# Reading an Antibody Interface on the Pseudomonas Stress-Induced Protein

The target is the stress-induced protein from Pseudomonas, and the binder is an antibody Fv, with each chain numbered sequentially.

Target sequence: MFDLLKPTLYVRVYRNRMLIRELQAQREQDVHASFSTERLLVGQFNEARVALRQAIKLMLRGKWMSMAPTILVQPMEMTEGGLSQVEERIFHELGAGVGGRRVRVHIGDELNDEAVRRQLDGR

Starting design: VH: QVQLVESGGGVVQPGRSLRLSCAASGFTFSEYEMHWVRQAPGKGLEWVAVMVGVIKFTDYVDSVKGRFTISRDNSKNTLYLQMNRLRAEDTAVYYCAREEPDKDEDGILDDFYGLDVWGQGTTVTVSS VL: DIQMTQSPSSLSASVGDRVTITCRASQGISNDLGWYQQKPGKAPKRLIYAASTLDSGVPSRFSGSGSGTEFTLTISSVQPEDFVTYYCLQYYALPYTFGGGTKVEIK

Here is the predicted structure of the unmutated complex.
């Protein structure tokens, strides 16, 4: 039985920008789309989803196509006072909407690669 | 008629900078992925960089990462290559080229067909 | 990175000869291979994409075959204007990589 190598992605969400890190390849990509509104970091959900999916497809291009990534999504802006349940669900749905097999949402300080893996593997 | 015209080449000393431009006409520039390819004198072709315009996704050949920056201005139908800290091995004819888009029903690039239209090239010479 | 090994690096032929140029990829690239012609002092011109699909306006004496790792460009009856340099390009994965080129020379 061959195990498929599953990519691990750490997606940091900024206003109209996402920074996507593929942990195994030690690669980052900075992508832009008009998905933020004045009130919401992800106000235009489909714009964010299409941009993120396009970026992931380009980053994983030429790799095993049947791999579903494990994705940690972290909002980096507009988190004062924490996220509402609706906001947290939006970030989870963003990761799921781009084909994430396991999706987690992290709020707080930027994580290193080890901490990202622990969050996705341990819970 | 589809056309790409490069400009901005020249003779510069090592460590200096140049900015190349590629003016596009005859097609909807914003819908195409744009590339830079170079050819050192008497040598083969080397892919340099890509810009996927909608999300500004970029990638580079390893030898230029951190020194070269690809960008585009869709309002001017122009692709750019900012080349910093130039080295002698960067001496080449630089071509811009476009890649035909093929998108799925969600508008996501699904298939690629290689570089279909090329400019005439602009020459960069880096020498002491 | 995917390495493209193109052979031969040069060859000699007479007008009317059948010419075959080969590219080998260091890993499978499906059919994401193009063939390009470059005349001296000019930009490359695409001849073939998707390994075997002839580009618009390209003479029918050019053909491409192969998939996976082995690819061939064939010129069925070489003409005087064909004595130039040819490159393959893989566009399966970034970075894109070219073969080393084949110069076709008149015998």
């Amino acid at each position: 039985m061959f195990d498929l190598l599953k990519p691990t992605l750490y997606v940091r969400v900024y206003r109209n920008r996402m920074l996507i890190r593929e942990l195994q390849a030690q690669r980052e990509q900075d992508v832009h789309a008009s998905f933020s509104t004045e009130r919401l970091l992800v106000g235009q959900f489909n714009e964010a989803r299409v941009a993120l999916r396009q970026a992931i497809k380009l980053m994983l291009r030429g790799k095993w196509m049947s791999m579903a990534p494990t994705i940690l999504v972290q909002p980096m802006e507009m988190t004062e006072g924490g996220l509402s349940q609706v906001e947290e669900r939006i970030f989870h749905e963003l990761g799921a909407g781009v084909g994430g097999r396991r999706v987690r949402v992290h709020i707080g300080d930027e994580l290193n690669d080890e901490a990202v893996r622990r969050q996705l593997d341990g819970r | 008629q589809v056309q790409l015209v490069e400009s901005g080449g020249g003779v510069v000393q090592p460590g200096r900078s140049l900015r190349l431009s590629c003016a596009a006409s005859g097609f909807t520039f914003s819908e195409y992925e744009m590339h830079w390819v170079r050819q050192a004198p008497g040598k083969g072709l080397e892919w340099v960089a890509v810009m996927v315009g909608v999300i500004k996704f970029t990638d580079y050949v390893d030898s230029v990462k951190g020194r070269f920056t690809i960008s585009r201005d869709n309002s001017k139908n122009t692709l750019y290559l900012q080349m910093n800290r130039l080295r002698a091995e960067d001496t080449a004819v630089y071509y811009c080229a476009r890649e035909e888009p093929d998108k799925d029903e969600d508008g996501i690039l699904d298939d690629f067909y290689g570089l279909d239209v090329w400019g005439q090239g602009t020459t960069v010479t880096v020498s002491s | 990175d995917i390495q493209m090994t193109q052979s031969p690096s040069s060859l000699s032929a007479s007008v009317g000869d059948r010419v075959t140029i080969t590219c080998r990829a260091s890993q499978g690239i499906s059919n994401d291979l193009g063939w390009y012609q470059q005349k001296p002092g000019k930009a490359p011109k695409r001849l073939i994409y998707a390994a075997s699909t002839l580009d618009s306006g390209v003479p029918s004496r050019f053909s491409g075959s192969g998939s996976g790792t082995e690819f061939t460009l064939t010129i069925s009856s070489v003409q005087p204007e064909d004595f130039v340099t040819y490159y393959c390009l893989q566009y399966y994965a970034l970075p894109y990589t070219f073969g080393g080129g084949t110069k076709v020379e008149i015998k």

Every structure and binding outcome described here was computed by a structure prediction model; none was measured.

## Heavy-chain isoleucine 55 to tyrosine, light-chain tyrosine 92 to glutamate

This mutant changed one residue in CDR-H2 and one in CDR-L3. What the pair did to predicted binding was weaken it, so the starting design remained the running best. Heavy-chain Ile55 had packed against the target's Val31, Ala51, Gln54 and Ala55, with a backbone hydrogen bond to His32. Tyr55 kept Ala51 and Gln54 and reached Ala33, but lost that bond. Light-chain Glu92 kept its backbone bond to the target's Arg61 but lost Tyr92's packing on Gly62. A new salt bridge from heavy-chain Asp106 to the target's Arg49 did not make up the difference. The likely cost was lost nonpolar packing, though the two mutations cannot be separated.

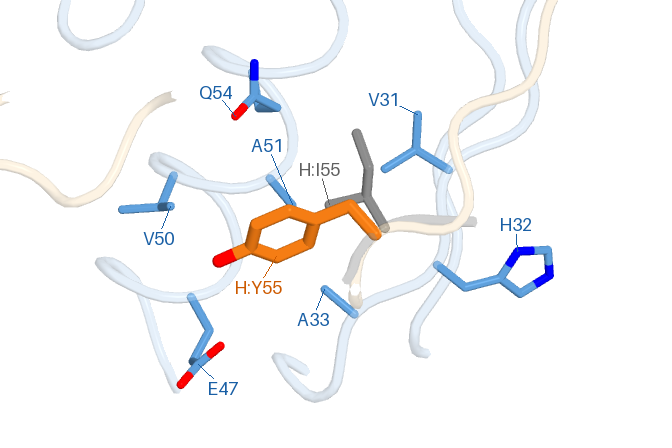
Heavy-chain isoleucine 55 (gray) to tyrosine (orange), with target residues including Val31, His32, Ala51 and Gln54 in blue. In every panel, a dashed line is a polar contact in that particular model; the description keeps to bonds found in a majority of the models.

## Heavy-chain lysine 56 to serine, lysine 103 to glutamine and aspartate 111 to asparagine, light-chain tyrosine 92 to serine

These mutations touched CDR-H2, CDR-H3 (twice) and CDR-L3. Provided all four were present, the binder's hold on the target was predicted to loosen, and the mutant was set aside. Heavy-chain Lys56 had packed on the target's His32; Ser56 made only slight contact there and with Asp30. Heavy-chain positions 103 and 111 had no steady target contact before or after. Light-chain Ser92 retained the backbone bond to Arg61 but not the packing on Gly62. Serine's small side chain probably covered too little surface, but no single mutation can be blamed.

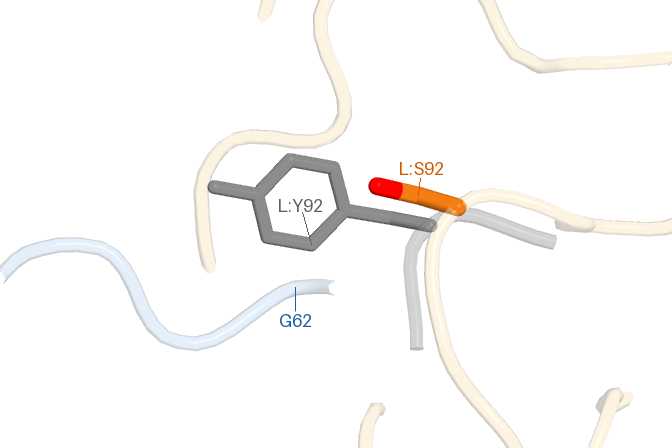
Light-chain tyrosine 92 to serine, with the target's Gly62.

## Heavy-chain isoleucine 55 to phenylalanine, phenylalanine 57 to leucine and isoleucine 108 to leucine, light-chain tyrosine 91 to isoleucine

Here two CDR-H2 residues, one in CDR-H3 and one in CDR-L3 changed together. The binder with these mutations was predicted to underperform the running best by a wide margin, and it was not carried forward. The model found no reliable placement on the target, so the new contacts cannot be read. At stake were heavy-chain Ile55's packing, Phe57's contacts with the target's Gln29, Leu58 and Met59, Ile108's with Val50 and Gln54, and light-chain Tyr91's backbone bond to Arg61. All the replacements were nonpolar, which suggests that greasiness alone was not enough; shape probably mattered too.

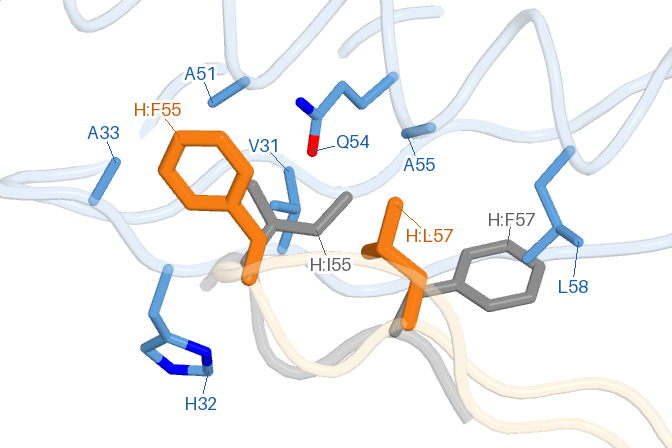
Heavy-chain isoleucine 55 to phenylalanine and phenylalanine 57 to leucine, near the target's Val31, Ala51, Gln54 and Leu58.

## Heavy-chain isoleucine 108 to valine, leucine 109 to tyrosine and phenylalanine 112 to valine, light-chain tyrosine 91 to asparagine

Three mutations fell in CDR-H3 and one in CDR-L3. Assuming the binder acquired them all, the complex was predicted to be less stable, and the running best stood. Heavy-chain Val108 and Val112 lost steady contact with the target, where Ile108 had packed on Val50 and Gln54, and Phe112 on Leu58 and Arg61. Tyr109 moved from Gln54 to Lys57. Light-chain Asn91 kept only a slight contact with Arg61, and neighboring Tyr92 and Tyr96 lost contacts there too. Heavy-chain Asp104 gained a salt bridge with Lys57. Valine's smaller side chain plausibly left gaps at positions 108 and 112.

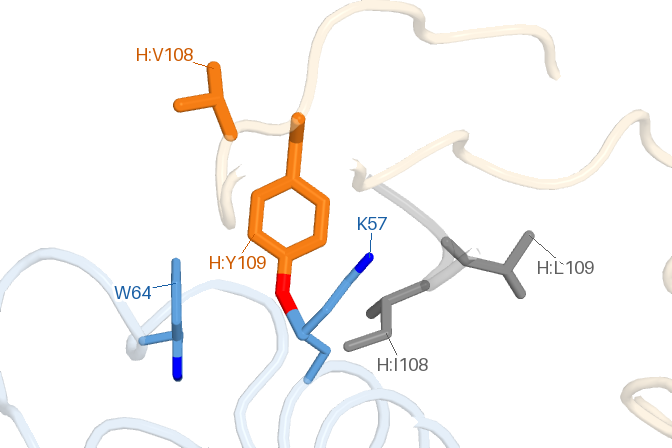
Heavy-chain leucine 109 to tyrosine and isoleucine 108 to valine, with the old binder laid onto the new pose, near the target's Lys57 and Trp64.

## Heavy-chain lysine 56 to aspartate, threonine 58 to lysine

Both mutations sat in CDR-H2. In silico, this variant's affinity improved over the running best, and it became the new one. Heavy-chain Asp56 gave up Lys56's packing on the target's His32 for a slight contact with Gln29, while Lys58 kept the backbone hydrogen bond to Gln29 that Thr58 had made. Elsewhere, heavy-chain Glu33 gained a salt bridge with Arg61, Tyr60 a backbone bond to Arg27, and Ile55 packing on Leu58. Ile55 lost Val31, Ala51 and its bond to His32. The opposite charges of Glu33 and Arg61 may have helped, but the gain cannot be assigned to either mutation.

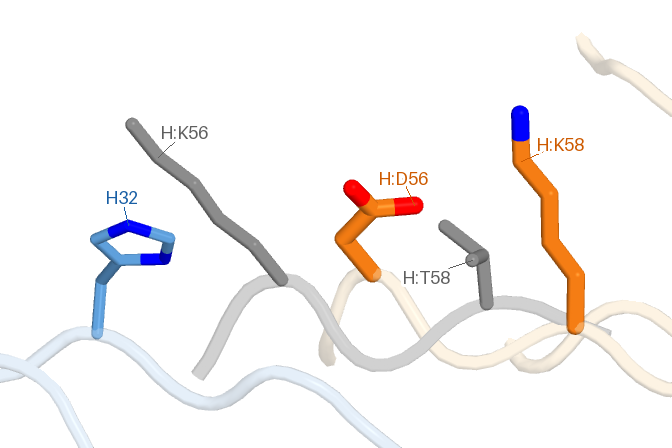
Heavy-chain lysine 56 to aspartate and threonine 58 to lysine, with the target's His32.

## Heavy-chain lysine 58 to glutamate, glutamate 99 to tyrosine, aspartate 106 to glutamate and leucine 109 to arginine

One CDR-H2 residue and three in CDR-H3 changed. With these mutations, predicted binding came out far weaker than for the running best, which was kept. No dependable pose emerged. Before, heavy-chain Lys58 had its backbone bond to the target's Gln29, Glu99 a salt bridge with Arg61, and Leu109 a backbone bond to Gln54 plus packing on Gln54 and Leu58; Asp106 had no steady contact. Replacing Glu99 removed a negative charge facing Arg61, a plausible part of the loss.

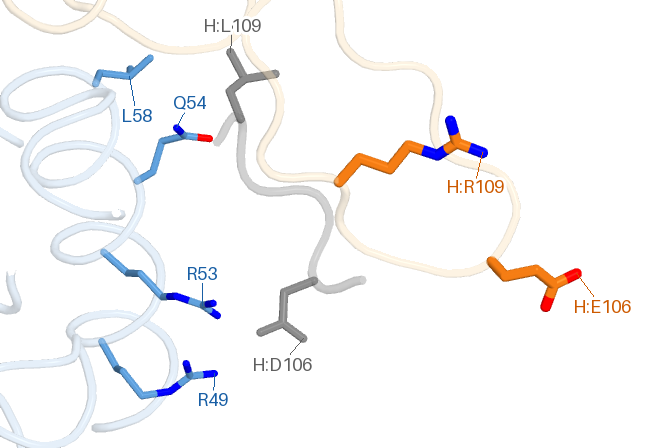
Heavy-chain leucine 109 to arginine and aspartate 106 to glutamate, laid onto the earlier pose near the target's Arg49, Arg53, Gln54 and Leu58.

## Heavy-chain phenylalanine 57 to asparagine, light-chain tyrosine 96 to tryptophan

The mutations were in CDR-H2 and CDR-L3. What they did to predicted binding was weaken it severely, so neither was retained. The complex had no trustworthy pose. Heavy-chain Phe57 had packed on the target's Gln29, Leu58 and Met59, and light-chain Tyr96 had both packed on and hydrogen-bonded to Arg61. Polar asparagine was probably a poor substitute for an aromatic ring beside Leu58 and Met59, though the tryptophan may have contributed.

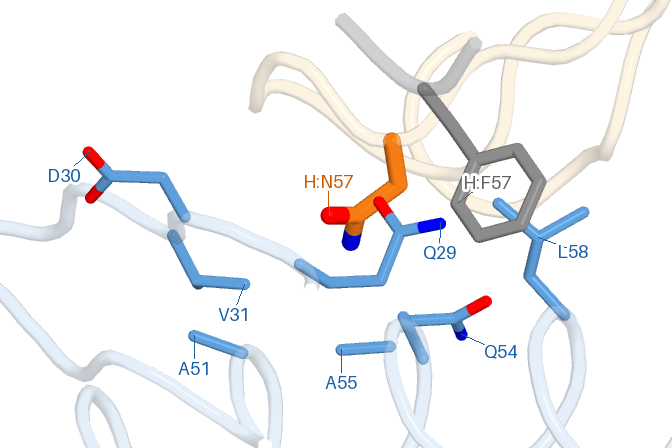
Heavy-chain phenylalanine 57 to asparagine, with target residues including Gln29, Ala51, Gln54 and Leu58.

## Heavy-chain phenylalanine 57 to arginine, light-chain leucine 94 to tryptophan

Again one mutation lay in CDR-H2 and one in CDR-L3. Provided both were present, the binder's hold was predicted to loosen greatly, and the running best was unchanged. The model could not place the complex with confidence. Heavy-chain Arg57 put a positive charge where Phe57 had met the target's Leu58 and Met59, near Arg61 as well; that charge was a likely liability. Light-chain Leu94 had packed on Arg61, and the effect of its larger replacement cannot be isolated.

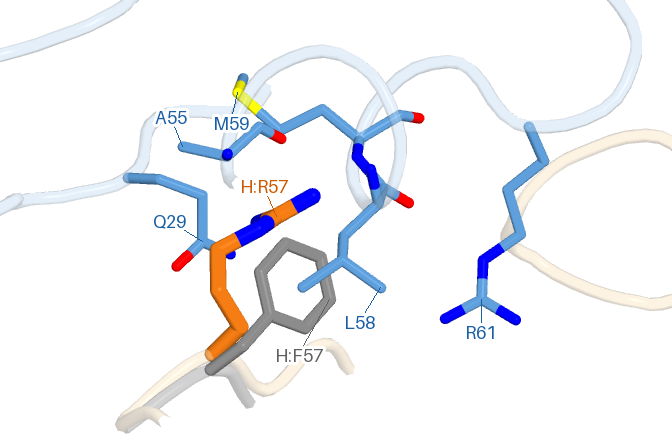
Heavy-chain phenylalanine 57 to arginine, laid onto the earlier pose near the target's Gln29, Leu58, Met59 and Arg61.

## Light-chain tyrosine 92 to aspartate, leucine 94 to serine

Both mutations were in CDR-L3. The binder with them was predicted to underperform the running best, and they were dropped. Light-chain Tyr92 had packed on the target's Gly62, Lys63 and Ser66, with hydrogen bonds to Gly62 and Ser66; Asp92 kept only a backbone bond to Arg61. Ser94 lost Leu94's packing on Arg61. The heavy chain also shifted: Ile55 returned to Val31, Ala51 and His32, while its Leu58 contact, the Glu33 salt bridge and Tyr60's backbone bond disappeared. Two smaller side chains probably gave up too much packing.

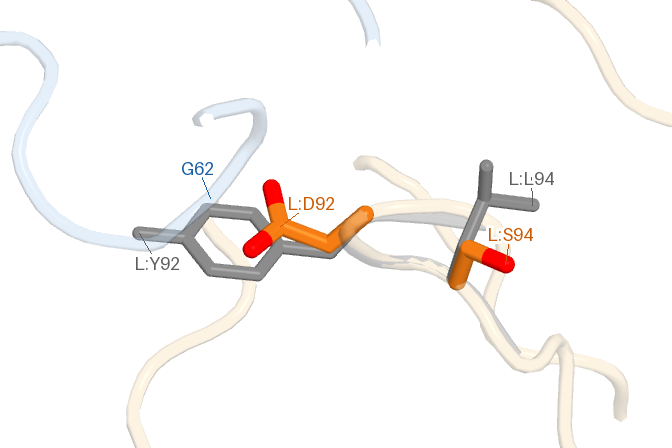
Light-chain tyrosine 92 to aspartate and leucine 94 to serine, with the old binder laid onto the new pose, near the target's Gly62.

## Heavy-chain aspartate 56 to glutamate, aspartate 104 to tryptophan and glycine 107 to arginine, light-chain tyrosine 92 to histidine

This mutant changed CDR-H2, CDR-H3 twice, and CDR-L3. Assuming the binder acquired all four mutations, the complex was predicted to be far less stable, so none was kept. No credible pose was available to show new contacts. Heavy-chain Asp104 had formed salt bridges with the target's Arg53 and Lys57, and light-chain Tyr92 had its contacts with Gly62, Lys63 and Ser66. Heavy-chain Asp56 and Gly107 had touched the target only lightly. Losing a negative charge at 104 while adding a positive one at 107 was probably unfavorable beside this basic surface.

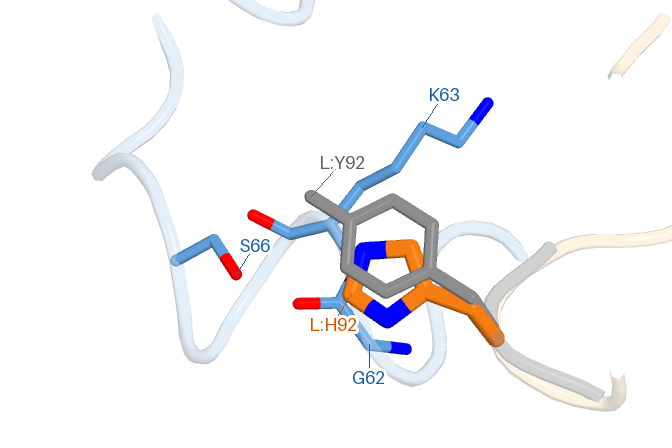
Light-chain tyrosine 92 to histidine, laid onto the earlier pose near the target's Gly62, Lys63 and Ser66.

## Heavy-chain phenylalanine 57 to tyrosine, aspartate 104 to threonine

One mutation was in CDR-H2, the other in CDR-H3. In silico, the variant's affinity declined sharply relative to the running best, which stayed in place. Once more, the pose was too uncertain to interpret. Heavy-chain Tyr57 preserved the aromatic ring but added a polar hydroxyl, while Thr104 removed the charge that had paired with the target's Arg53 and Lys57. The lost charge is a reasonable suspect, but the tyrosine cannot be cleared.

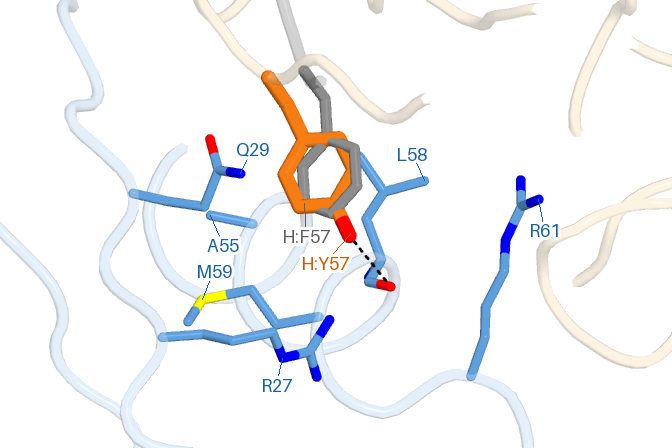
Heavy-chain phenylalanine 57 to tyrosine, with target residues including Arg27, Gln29, Leu58 and Met59.

## Heavy-chain aspartate 102 to threonine, light-chain aspartate 32 to phenylalanine

These mutations lay in CDR-H3 and CDR-L1. With them, predicted binding came out stronger than for the running best, and both were carried forward. Light-chain Phe32 packed on the target's Gly62, which Asp32 had only grazed. Heavy-chain position 102 had no steady target contact either way, and light-chain Ala93 lost its packing on Lys63. The extra nonpolar surface of Phe32 is the likelier source of the gain, though the mutations were not tested apart.

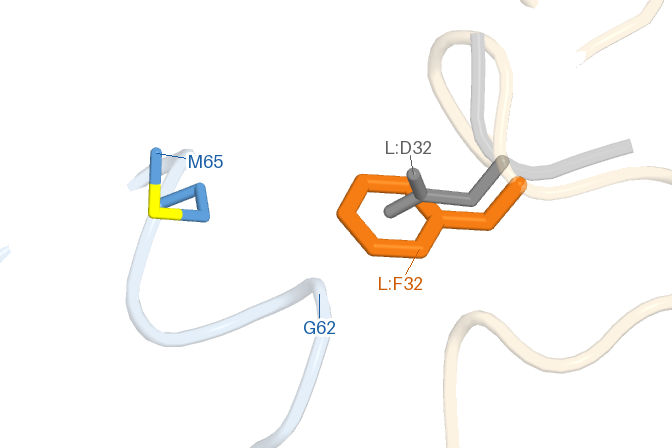
Light-chain aspartate 32 to phenylalanine, near the target's Gly62 and Met65.

## Heavy-chain aspartate 56 to glycine, leucine 109 to proline

CDR-H2 and CDR-H3 each received one mutation. What the pair did to predicted binding was leave it about as it was, so the running best was not replaced. Heavy-chain Gly56 lost Asp56's slight contacts with the target's Gln29 and Asp30. Pro109 kept Leu109's packing on Leu58 and added packing on Gln54 and a backbone bond to Lys57. Ile55 also gained Val31, and Ile108 gained Lys57. Asp56 had contributed little direct contact, which may be why its removal was tolerated.

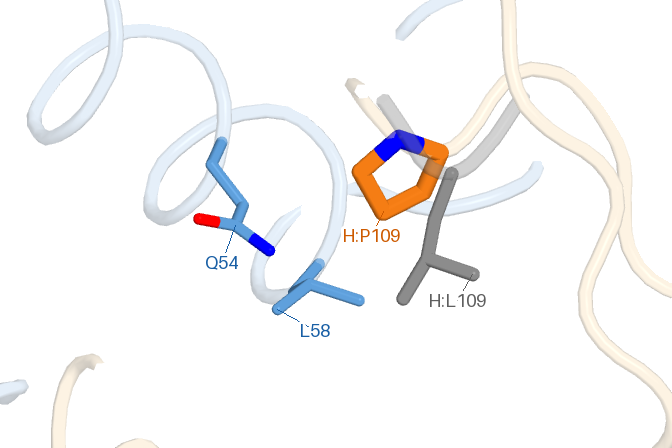
Heavy-chain leucine 109 to proline, with the target's Gln54 and Leu58.

## Heavy-chain aspartate 56 to asparagine, isoleucine 108 to valine and leucine 109 to proline, light-chain tyrosine 92 to serine

The changes spanned CDR-H2, CDR-H3 and CDR-L3. Provided all four were present, the binder's hold was predicted to loosen, and the mutant was discarded. Heavy-chain Asn56 packed on the target's His32, but Val108 lost Ile108's contacts with Val50, Arg53 and Gln54, and Pro109 made no steady contact. Light-chain Ser92 only skimmed Arg61 and Gly62, and heavy-chain Asp104 lost its salt bridge with Lys57. Trimming Ile108 and Tyr92 probably cost packing, though the shares are unknown.

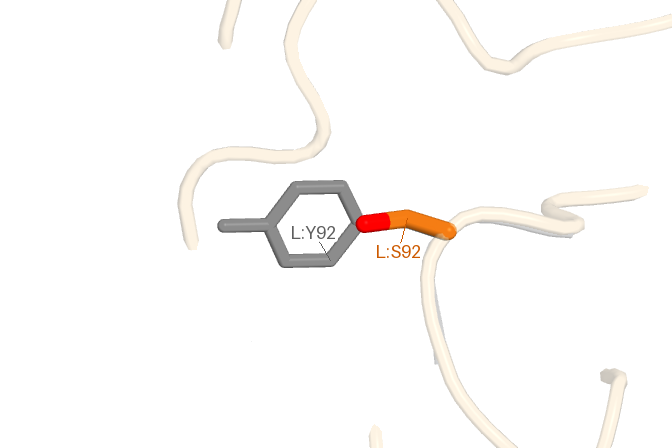
Light-chain tyrosine 92 to serine, with the old binder laid onto the new pose and no target residue close enough to be drawn.

## Heavy-chain phenylalanine 57 to threonine, light-chain proline 95 to phenylalanine

This mutant altered CDR-H2 and CDR-L3. The binder with both mutations was predicted to underperform the running best by a large margin, and it was rejected. Its placement on the target was unreliable. Heavy-chain Thr57 was smaller and more polar than Phe57, which had packed on Gln29, Leu58 and Met59; that was a likely weakness. Light-chain Pro95 had barely met the target's Arg27, and the bulky replacement may also have done harm.

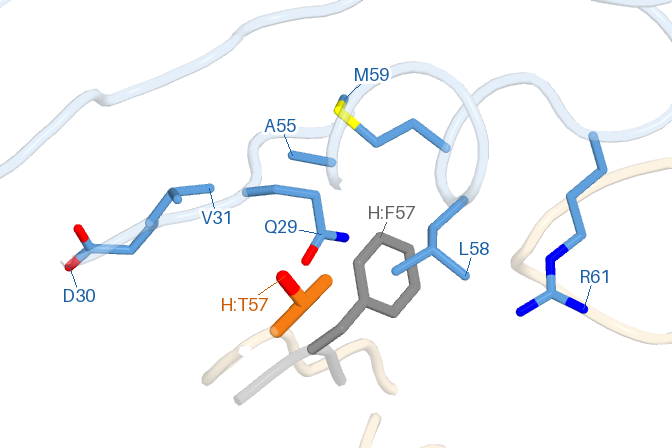
Heavy-chain phenylalanine 57 to threonine, with target residues including Gln29, Leu58, Met59 and Arg61.

## Heavy-chain valine 54 to serine, proline 101 to valine, leucine 109 to proline and aspartate 111 to tyrosine

One mutation was in CDR-H2 and three were in CDR-H3. Assuming the binder acquired them all, the complex was predicted to be more stable, and this mutant became the running best. Heavy-chain Pro109 packed on the target's Gln54, Lys57 and Leu58 and made a backbone bond to Lys57. Tyr111 packed on Met65, where Asp111 had no steady contact. Ser54 kept a light touch on Gln54, and position 101 stayed out of contact. Ile108 gained Lys57, while Asp104 and Asp110 lost their salt bridges. Added packing from Tyr111 may have outweighed those losses, but the four mutations were not separated.

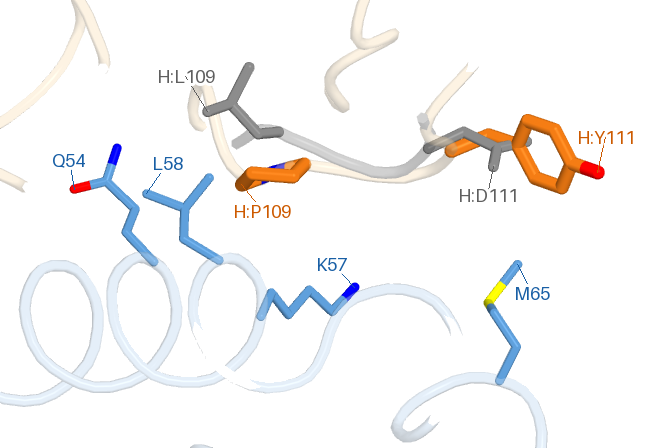
Heavy-chain leucine 109 to proline and aspartate 111 to tyrosine, with the target's Gln54, Lys57, Leu58 and Met65.

## The overall best design

The overall best was this latest mutant, which also carried the heavy-chain changes at 56, 58 and 102 and the light-chain change at 32. Its predicted binding was far stronger than the starting design's.

Final design: VH: QVQLVESGGGVVQPGRSLRLSCAASGFTFSEYEMHWVRQAPGKGLEWVAVMVGSIDFKDYVDSVKGRFTISRDNSKNTLYLQMNRLRAEDTAVYYCAREEVTKDEDGIPDYFYGLDVWGQGTTVTVSS VL: DIQMTQSPSSLSASVGDRVTITCRASQGISNFLGWYQQKPGKAPKRLIYAASTLDSGVPSRFSGSGSGTEFTLTISSVQPEDFVTYYCLQYYALPYTFGGGTKVEIK

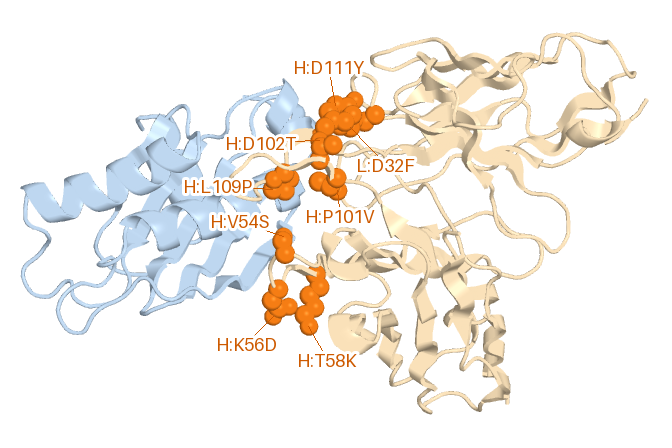
The whole final complex, with the target in pale blue, the binder in pale orange and the side chains that differ from the start as orange spheres.

## What this target wants from a binder

The predictions favor a nonpolar center framed by charge. Heavy-chain position 57 should stay phenylalanine, against the target's Gln29, Leu58 and Met59: leucine, asparagine, arginine, tyrosine and threonine all came with large predicted losses, though always alongside other mutations. Isoleucine is favored at heavy-chain 55 and 108; the variants tried there fared worse, again in combination.

On the light chain, the predictions favor tyrosine at 92, where glutamate, serine, aspartate and histidine all appeared in weaker mutants. Leucine at 94 and tyrosine at 96 also look worth keeping for their contacts with Arg61. Phenylalanine at light-chain 32 and tyrosine at heavy-chain 111 offer useful packing on Gly62 and Met65, respectively.

Around the basic residues, acidic side chains fit best: heavy-chain Glu33 and Glu99 toward Arg61, and Asp59 toward Arg27. Replacing Asp104 accompanied large losses, yet the best design lacked its salt bridges, so its role remains unsettled. Heavy-chain 56 appears more forgiving, since glycine there, paired with proline 109, left predicted binding about unchanged. Proline at 109 looks compatible, but its benefit depends on its companions.

The predictions advise against shrinking the packing residues, putting polar or positively charged groups at heavy-chain 57, and removing acidic partners from the target's arginines.